# Shaping a nanobody interface on a LexA family protein

An aspartate projects from a loop of this LexA family protein from Enterobacteriaceae, placing a negative charge beside a patch of proline, leucine and isoleucine side chains. That mixed surface was the site for a nanobody (VHH) design. All structures and binding outcomes described here were computed, and none was measured.

Target sequence: AEFEGKLVTNMRRVPVISWVQAGQFTECRAAEVFSEVDKWVDTSLKIGDNSFALEVKGDSMTNPNGLPTIPEGATVIVDPDAEPRHGKIVIARLDGTNEATVKKLVIDGPQKFLVPLNPRYPNIPINGNCLIIGVVKGVHYEL

Starting nanobody: DVQLQASGGGSVQAGGSLRLSCVASQNISKFNRLGWYRQVPGSQRERVALIHWEFPNYAGSVEGRFTISRDNAKNSIYLQMNNLKPEDSAVYYCRATGKGSYWGQGTQVTVSS

Computed backbone of the complex, before any changes:
């Protein structure tokens, strides 16, 4: 049923932020911290209140062997409050850098890695050397 | 409304060790980020160590010397600080983040040369 006159779409609006802004993210909500955001995307994904979007740069997540793939120019929707589990695509910042990056999280017993979907790029062992920013919940791109 | 009580600060000579403890009033397993921050007068609080779920991270200035840990059974977060330096002197605060963000009261660490 329609309630309070609003359309029953379950659409959410999330801010598009820069990779530098994502790298500075700790626990602040993106809309409150980045109040001067001038681009927003709508999504029907089930995501937390602190979610944001990033536009993919580079080809480290371009998978030449099929799916999944996240090509340059795609928009990823990120939930910083979702639990990062094996096999999820995550946003992380490596120590010594000021920009976030997007990689697949791989957990193999005690060993953990950030893995690009493009095998031309190296895996990155996780051993206290990065900050996990959030989990990618969806990917959008336009042809 | 979660209460966090930090303790374990004190005075120590350079090269020494301290262990900070932070006890939560609720089950800490429900928080997705647990951490330690520090502040000197006139500066902003800075992250010292953070556990995001099961993934620890350390500020570069403390890497290899400090270890963050958690004990869910005791609702406690710890910071083991080894090889302390005078620049580690600060008020240390624990923090827990989930649906809300909660800070402990500070505990003073003073490292003399």
């Amino acid at each position: 049923a329609e309630f309070e006159g609003k359309l029953v779409t379950n659409m959410r609006r999330v801010p598009v932020i820069s990779w530098v802004q994502a790298g500075q993210f700790t626990e602040c909500r993106a809309a409150e911290v980045f109040s001067e955001v001038d681009k927003w995307v709508d999504t029907s994904l089930k995501i937390g209140d602190n979610s944001f979007a990033l536009e993919v740069k580079g080809d480290s997540m371009t998978n030449p062997n099929g799916l999944p793939t996240i090509p340059e120019g795609a928009t990823v929707i990120v939930d910083p409050d979702a639990e990062p589990r094996h096999g999820k695509i995550v946003i992380a910042r490596l120590d010594g850098t000021n920009e976030a990056t997007v990689k697949k999280l791989v957990i193999d017993g005690p060993q953990k890695f950030l893995v690009p979907l493009n095998p031309r790029y190296p895996n990155i062992p996780i051993n206290g050397n990065c900050l996990i920013i959030g989990v990618v919940k969806g990917v959008h791109y336009e042809l | 409304d979660v209460q966090l009580q930090a303790s374990g600060g004190g005075s120590v000579q350079a090269g020494g060790s301290l262990r900070l403890s932070c006890v939560a009033s609720q089950n800490i397993s429900k928080f997705n980020r647990l951490g330690w921050y520090r502040q000197v007068p006139g500066s902003q609080r800075e992250r010292v160590a953070l556990i995001h779920w099961e993934f620890p991270n350390y500020a570069g200035s403390v890497e290899g010397r400090f270890t963050i840990s958690r004990d869910n059974a005791k609702n406690s977060i710890y910071l083991q600080m080894n090889n302390l330096k005078p620049e580690d002197s600060a008020v240390y605060y624990c923090r827990a983040t989930g649906k809300g963000s909660y800070w402990g009261q500070g505990t003073q660490v003073t490292v003399s040369s």

Residues are numbered sequentially along each chain, without an antibody numbering scheme. In the starting model, the aspartate, target D81, formed a hydrogen bond with binder N32 and a salt bridge with binder R33, both in CDR1. From CDR2, H52, W53 and F55 covered the neighboring patch around target P84. Each trial edited the current lead, the best design up to that point, and was compared with it.

## Trial 1: N32A/H52K

Following N32A/H52K, predicted affinity decreased relative to the starting design, which remained the lead. Alanine at binder position 32 still touched target D81 but could not hydrogen-bond to it. K52 gave up the histidine's contact with target P84 and bonded to the backbone of target P80, I132 and I133, while binder R33 lost its own bond to I133. The lysine may have competed with R33, although neither edit was tested alone.

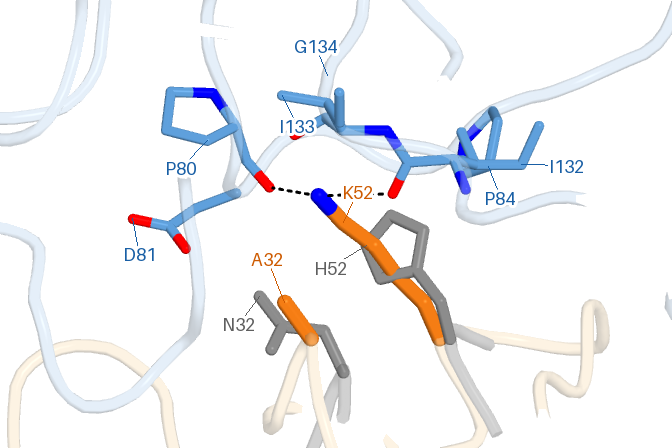
N32A and H52K near target P80, D81, P84, I132 and I133, with old side chains in gray, new ones in orange and target residues in blue. Dashes in these pictures mark polar contacts in a single prediction; the discussion ignores those that don't recur across predictions.

## Trial 2: W53D

When W53D was applied, modelled binding weakened sharply, and the edit was discarded. The binder's tryptophan had lain against target E83 and P84, whereas the aspartate variant could not be placed reliably on the target. The likely cost was twofold: a broad ring was lost, and a negative charge arrived near target D81 and E83.

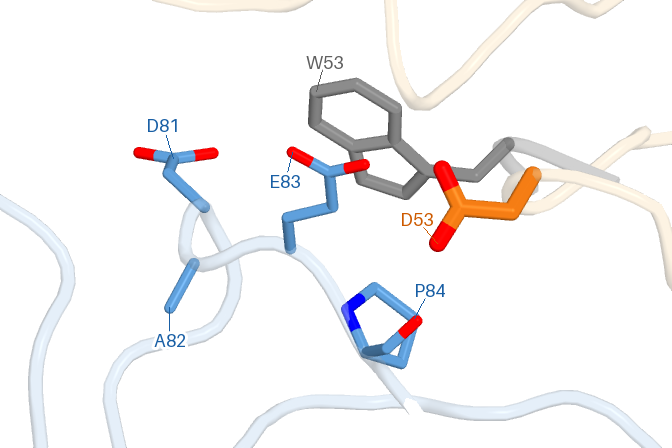
W53D beside target D81, A82, E83 and P84.

## Trial 3: W53E

The predicted effect of W53E on binding was strongly detrimental, and the lead stood. Again no dependable complex emerged. Glutamate reaches one carbon farther than aspartate, but it has the same charge and offers no flat face to target P84, which probably explains the shared result.

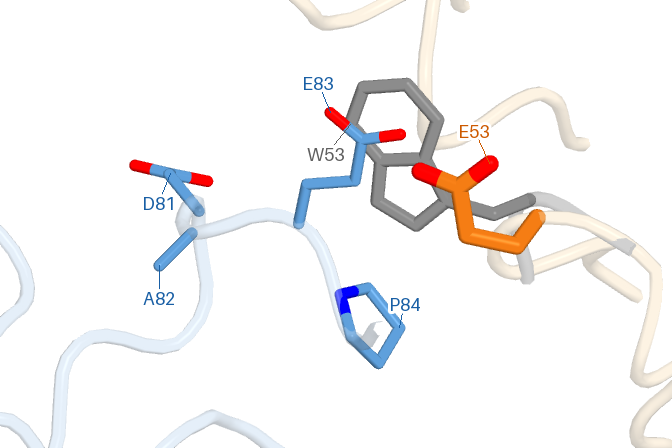
W53E beside target D81, A82, E83 and P84.

## Trial 4: R33G/W53Y/F55W

Predicted affinity for the R33G/W53Y/F55W variant fell steeply, and it was set aside without a credible binding arrangement. Glycine removed the binder side chain that had paired with target D81 and bonded to the backbone of target P80 and I133. At the same time, the ring at binder position 53 shrank and the one at 55 grew. The loss could not be assigned to any single change.

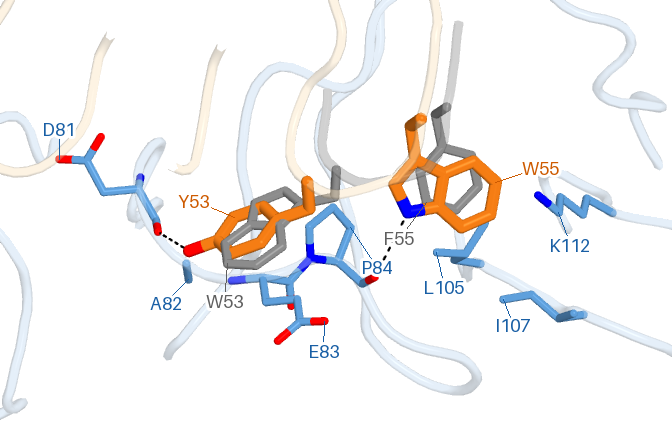
W53Y and F55W among target D81, A82, E83, P84, L105, I107 and K112.

## Trial 5: F55Q/Y58T

Following F55Q/Y58T, the binder was expected to hold the target far less tightly, and its position became uncertain. Neither edit was kept. Binder F55 had nestled among target P84, L105, K112, I126 and I132, a largely nonpolar setting ill suited to a glutamine amide. Binder Y58 had only grazed target D95 and G128, making F55Q the likelier, though unproven, cause.

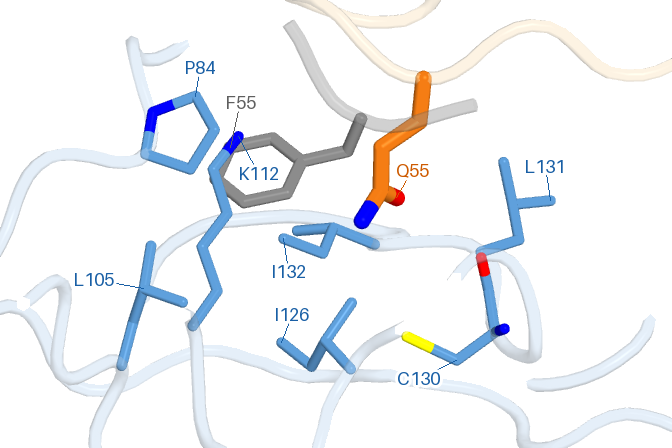
F55Q amid target P84, L105, K112, I126 and I132.

## Trial 6: Y58I

With Y58I, predicted affinity increased over the current lead, and the edit was carried forward. This CDR2 position lay at the rim of the interface, where isoleucine brushed target D95 and G128 just as tyrosine had. The contacts did not explain the gain.

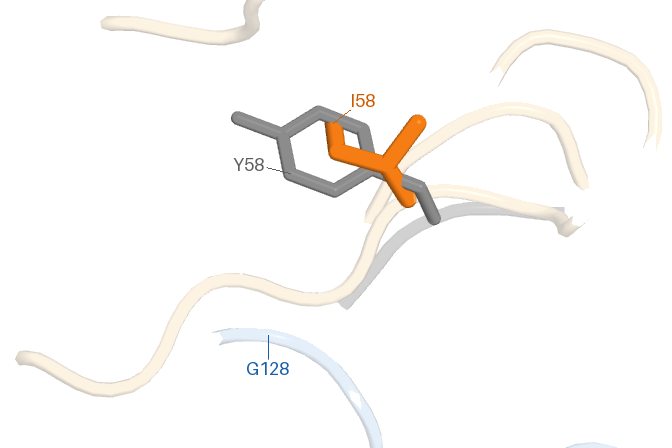
Y58I near target G128.

## Trial 7: W53Y

When W53Y was applied, modelled binding strengthened, giving a new lead. Tyrosine preserved the tryptophan's contacts with target A82, E83 and P84 and added a hydrogen bond to the backbone of target D81. An aromatic ring with a polar tip apparently suited this edge of the patch. In hindsight, the loss in trial 4 probably came from R33G, F55W or the combination of edits.

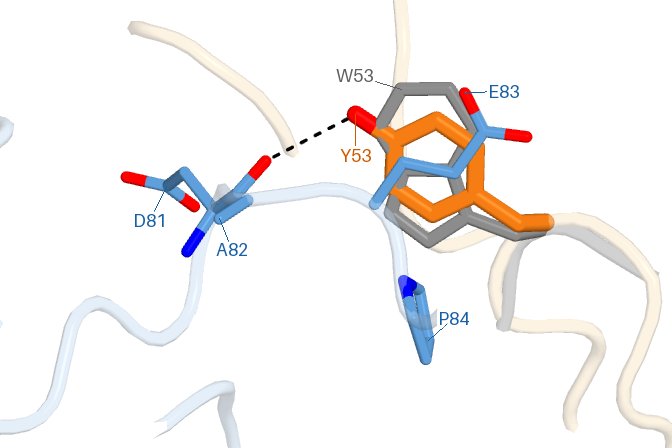
W53Y against target D81, A82, E83 and P84.

## Trial 8: N32S/S101D

The computed effect of N32S/S101D on binding was favorable, and both edits joined the lead. Binder S32 retained the hydrogen bond to target D81 with a shorter side chain. In CDR3, where S101 had made no lasting contact, D101 met target R29 and formed a backbone hydrogen bond with it.

Elsewhere, binder Y53 settled against target D81 and binder G98 gained a backbone hydrogen bond to target N50, while binder N57 eased away from target C130. Closer engagement of CDR3 may have helped, but the two edits' contributions were not separated.

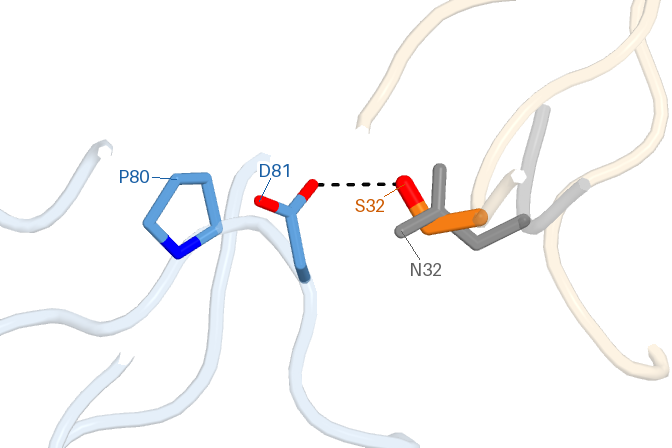
N32S next to target P80 and D81.

## Trial 9: G100Y

Predicted affinity for the G100Y variant stayed about the same, so the lead was unchanged. Neither glycine nor tyrosine at this CDR3 position made persistent contact with the target. Neighboring binder K99 gained a salt bridge to target D49, without a clear overall benefit.

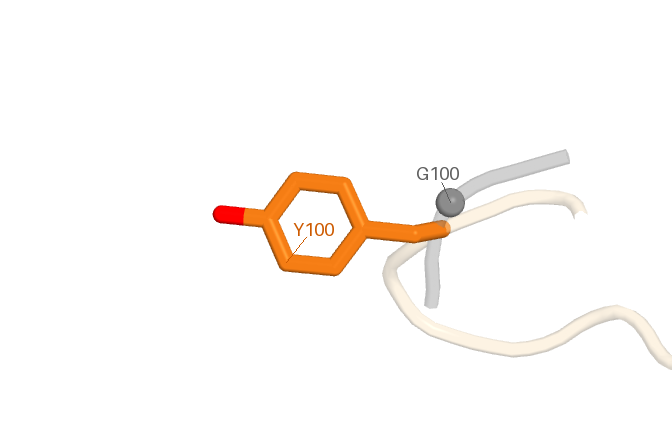
G100Y, with no target residue close enough to be drawn.

## Trial 10: S32K

Following S32K, the binder was predicted to bind less tightly than the current lead, and serine was retained. Lysine might seem a natural partner for target D81, yet it merely touched that residue, losing the hydrogen bond and forming no salt bridge. The contact of binder Y53 with target D81 and the bond from binder G98 to target N50 also disappeared. Together with trial 1, this suggested that position 32 called for a compact hydrogen-bond donor.

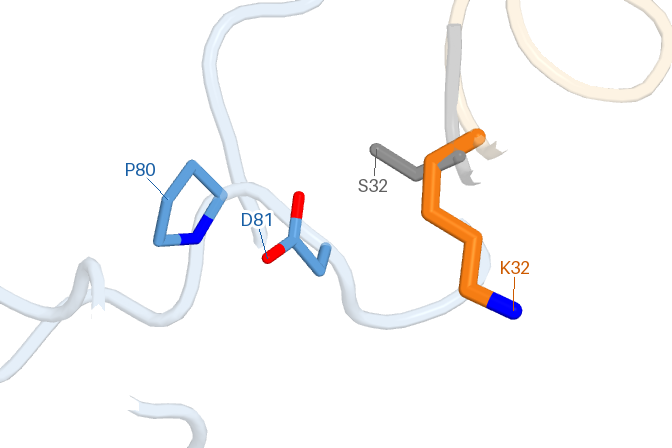
S32K next to target P80 and D81.

## Trial 11: P56I/K99R/G100Y

Following P56I/K99R/G100Y, predicted affinity increased relative to the current lead, and all three edits were adopted. In CDR2, I56 lightly touched target G128, where proline had made no sustained contact. In CDR3, R99 lay against target D49, formed a salt bridge with it and made a backbone hydrogen bond to target N50; the lead's lysine had held no stable contact. Y100 remained clear of the target.

Binder R33 and Y53 gave up side contacts with target T26 and D81, respectively. This trial alone could not show which edit mattered.

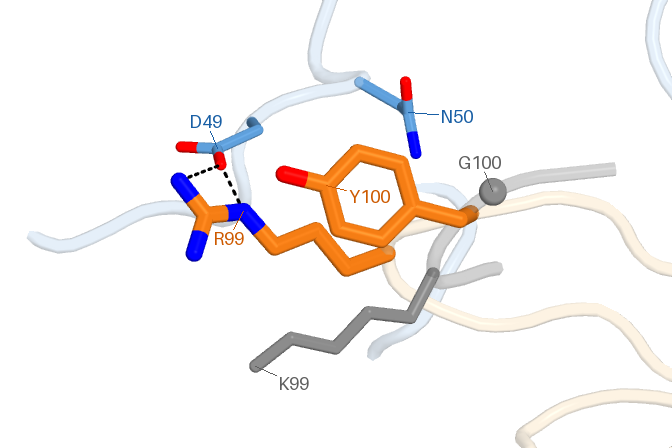
K99R and G100Y, shown with target D49 and N50.

## Trial 12: R33I/L50Q/F55V

When R33I/L50Q/F55V was applied, modelled binding weakened greatly, no convincing complex was found, and the lead stood. Isoleucine could reproduce neither the salt bridge from binder R33 to target D81 nor its bonds to the backbone of target P80, I132 and I133. Valine probably left much of the space around binder F55 unfilled. Binder L50 in CDR2 had only skimmed target T26 and L131, so the other two edits were the more plausible causes.

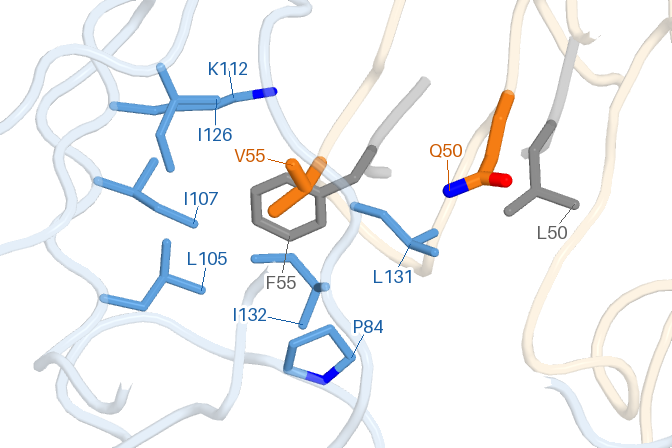
L50Q and F55V with target P84, L105, K112, I126, L131 and I132.

## Trial 13: F55L

The predicted effect of F55L on binding was detrimental, and phenylalanine stayed. Leucine kept contact with target P84, K112 and I132 but no longer reached target L105 or I126. Nonpolar character alone was thus apparently insufficient, and the size and shape of the ring seemed to matter too.

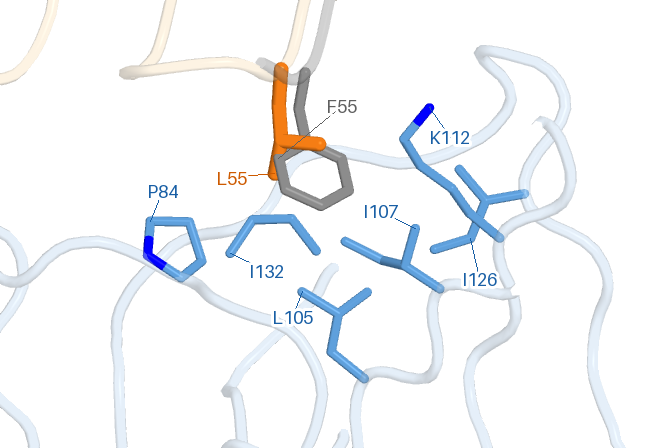
F55L among target P84, L105, I107, K112, I126 and I132.

## Trial 14: R95E

Predicted affinity for the R95E variant dropped sharply, and the edit was rejected. Binder R95, at the base of CDR3, had hydrogen-bonded to the backbone of target T26. Glutamate made no lasting contact, and binder framework residue Y37 lost its hydrogen bond to target E27. Reversing the charge near E27 may have added repulsion to these losses.

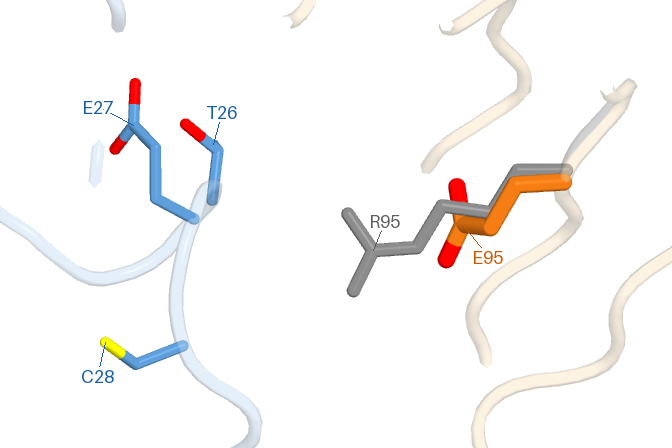
R95E near target T26, E27 and C28.

## Trial 15: R95N

Following R95N, the binder was expected to bind less tightly, so arginine remained. Asparagine also failed to engage the target. Binder Y37 traded its bond to target E27 for one to the backbone of target T26, and binder R33 came into contact with T26. The penalty was milder than with glutamate, consistent with losing arginine's reach without introducing a negative charge.

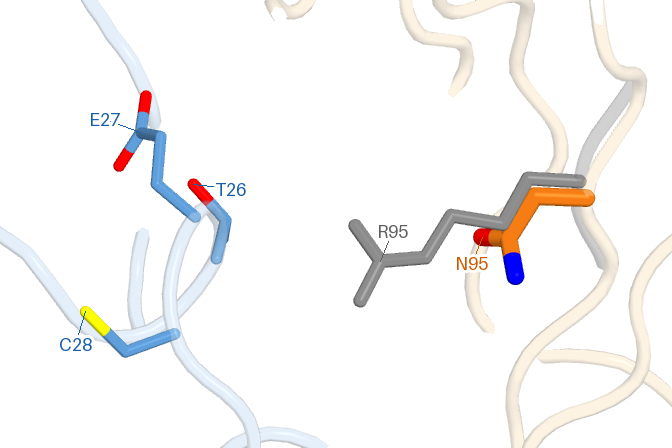
R95N near target T26, E27 and C28.

## Trial 16: R33K

With R33K, predicted affinity decreased against the current lead, and the edit was not kept. Lysine touched target T26 and still bonded to the backbone of target P80, but it lost the salt bridge to target D81 and the bonds to target I132 and I133. CDR2 loosened too, with binder F55 leaving target I126 and binder N57 leaving target G128 and L131. Arginine's branched guanidinium group could probably bridge several partners in a way that a single amino group could not.

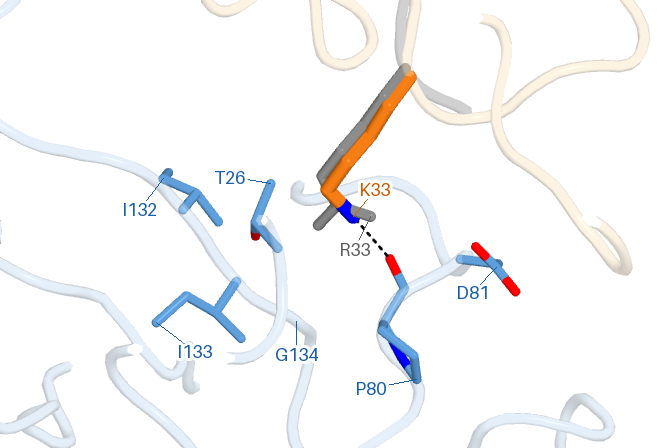
R33K among target T26, P80, D81, I132 and I133.

## Trial 17: R99K

When R99K was applied, modelled binding persisted essentially unchanged, and the lead kept its arginine. Lysine reproduced the contact and salt bridge with target D49 and the backbone bond to target N50, so either basic residue appeared to serve. Since G100Y alone had also been neutral, this pointed indirectly to P56I as a contributor in trial 11, though its slight contact offered little explanation.

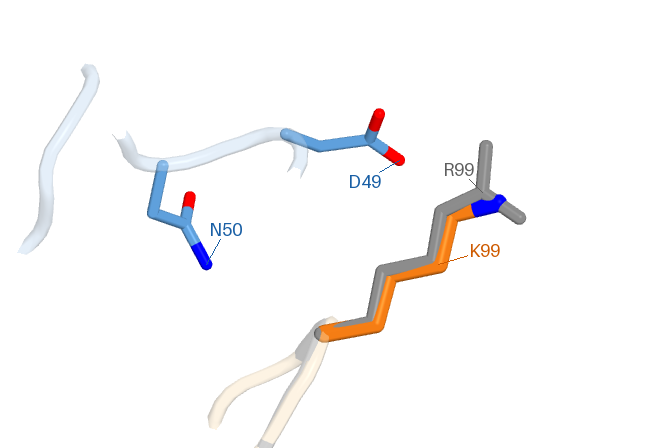
R99K beside target D49 and N50.

## The final design

The best design overall came from trial 11 and carried N32S/W53Y/P56I/Y58I/K99R/G100Y/S101D. Its predicted binding was far better than that of the starting nanobody, and its interface was modelled with confidence.

Final sequence: DVQLQASGGGSVQAGGSLRLSCVASQNISKFSRLGWYRQVPGSQRERVALIHYEFINIAGSVEGRFTISRDNAKNSIYLQMNNLKPEDSAVYYCRATGRYDYWGQGTQVTVSS

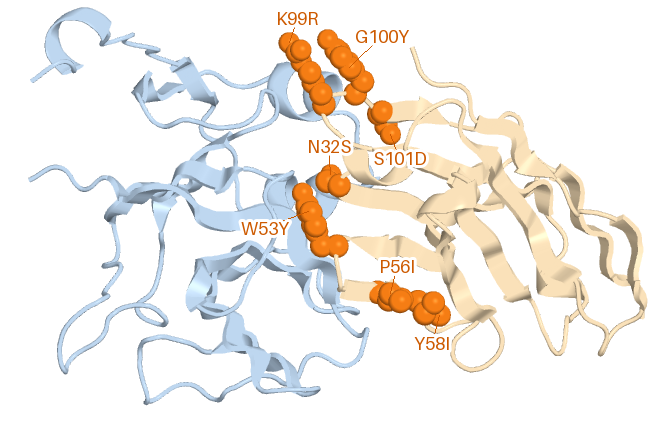
The final complex, with the target in pale blue, the binder in pale orange and side chains that differ from the start as orange spheres.

## What the predictions favored

Around target D81, the predictions favored a small hydrogen-bond donor at binder position 32 and arginine at 33, which tied the aspartate to the nearby backbone. On the adjacent nonpolar patch, they favored phenylalanine at binder position 55, reaching target L105 and I126, and tyrosine at 53, covering target P84 while bonding to the D81 backbone. Binder H52 and N57 supported this region, though neither was varied alone.

In CDR3, the models preferred arginine at binder position 95, facing target T26, and accepted arginine or lysine at 99, facing target D49. Isoleucines at binder positions 56 and 58 accompanied predicted gains for reasons the contacts left unclear.

The changes to avoid, by these predictions, were acidic residues at binder positions 53 and 95, a shorter neutral residue at 95, a smaller side chain at 55, and lysine at 32 or 33. Even beside an aspartate, a positive charge appeared to be no substitute for a side chain shaped to make the right hydrogen bonds.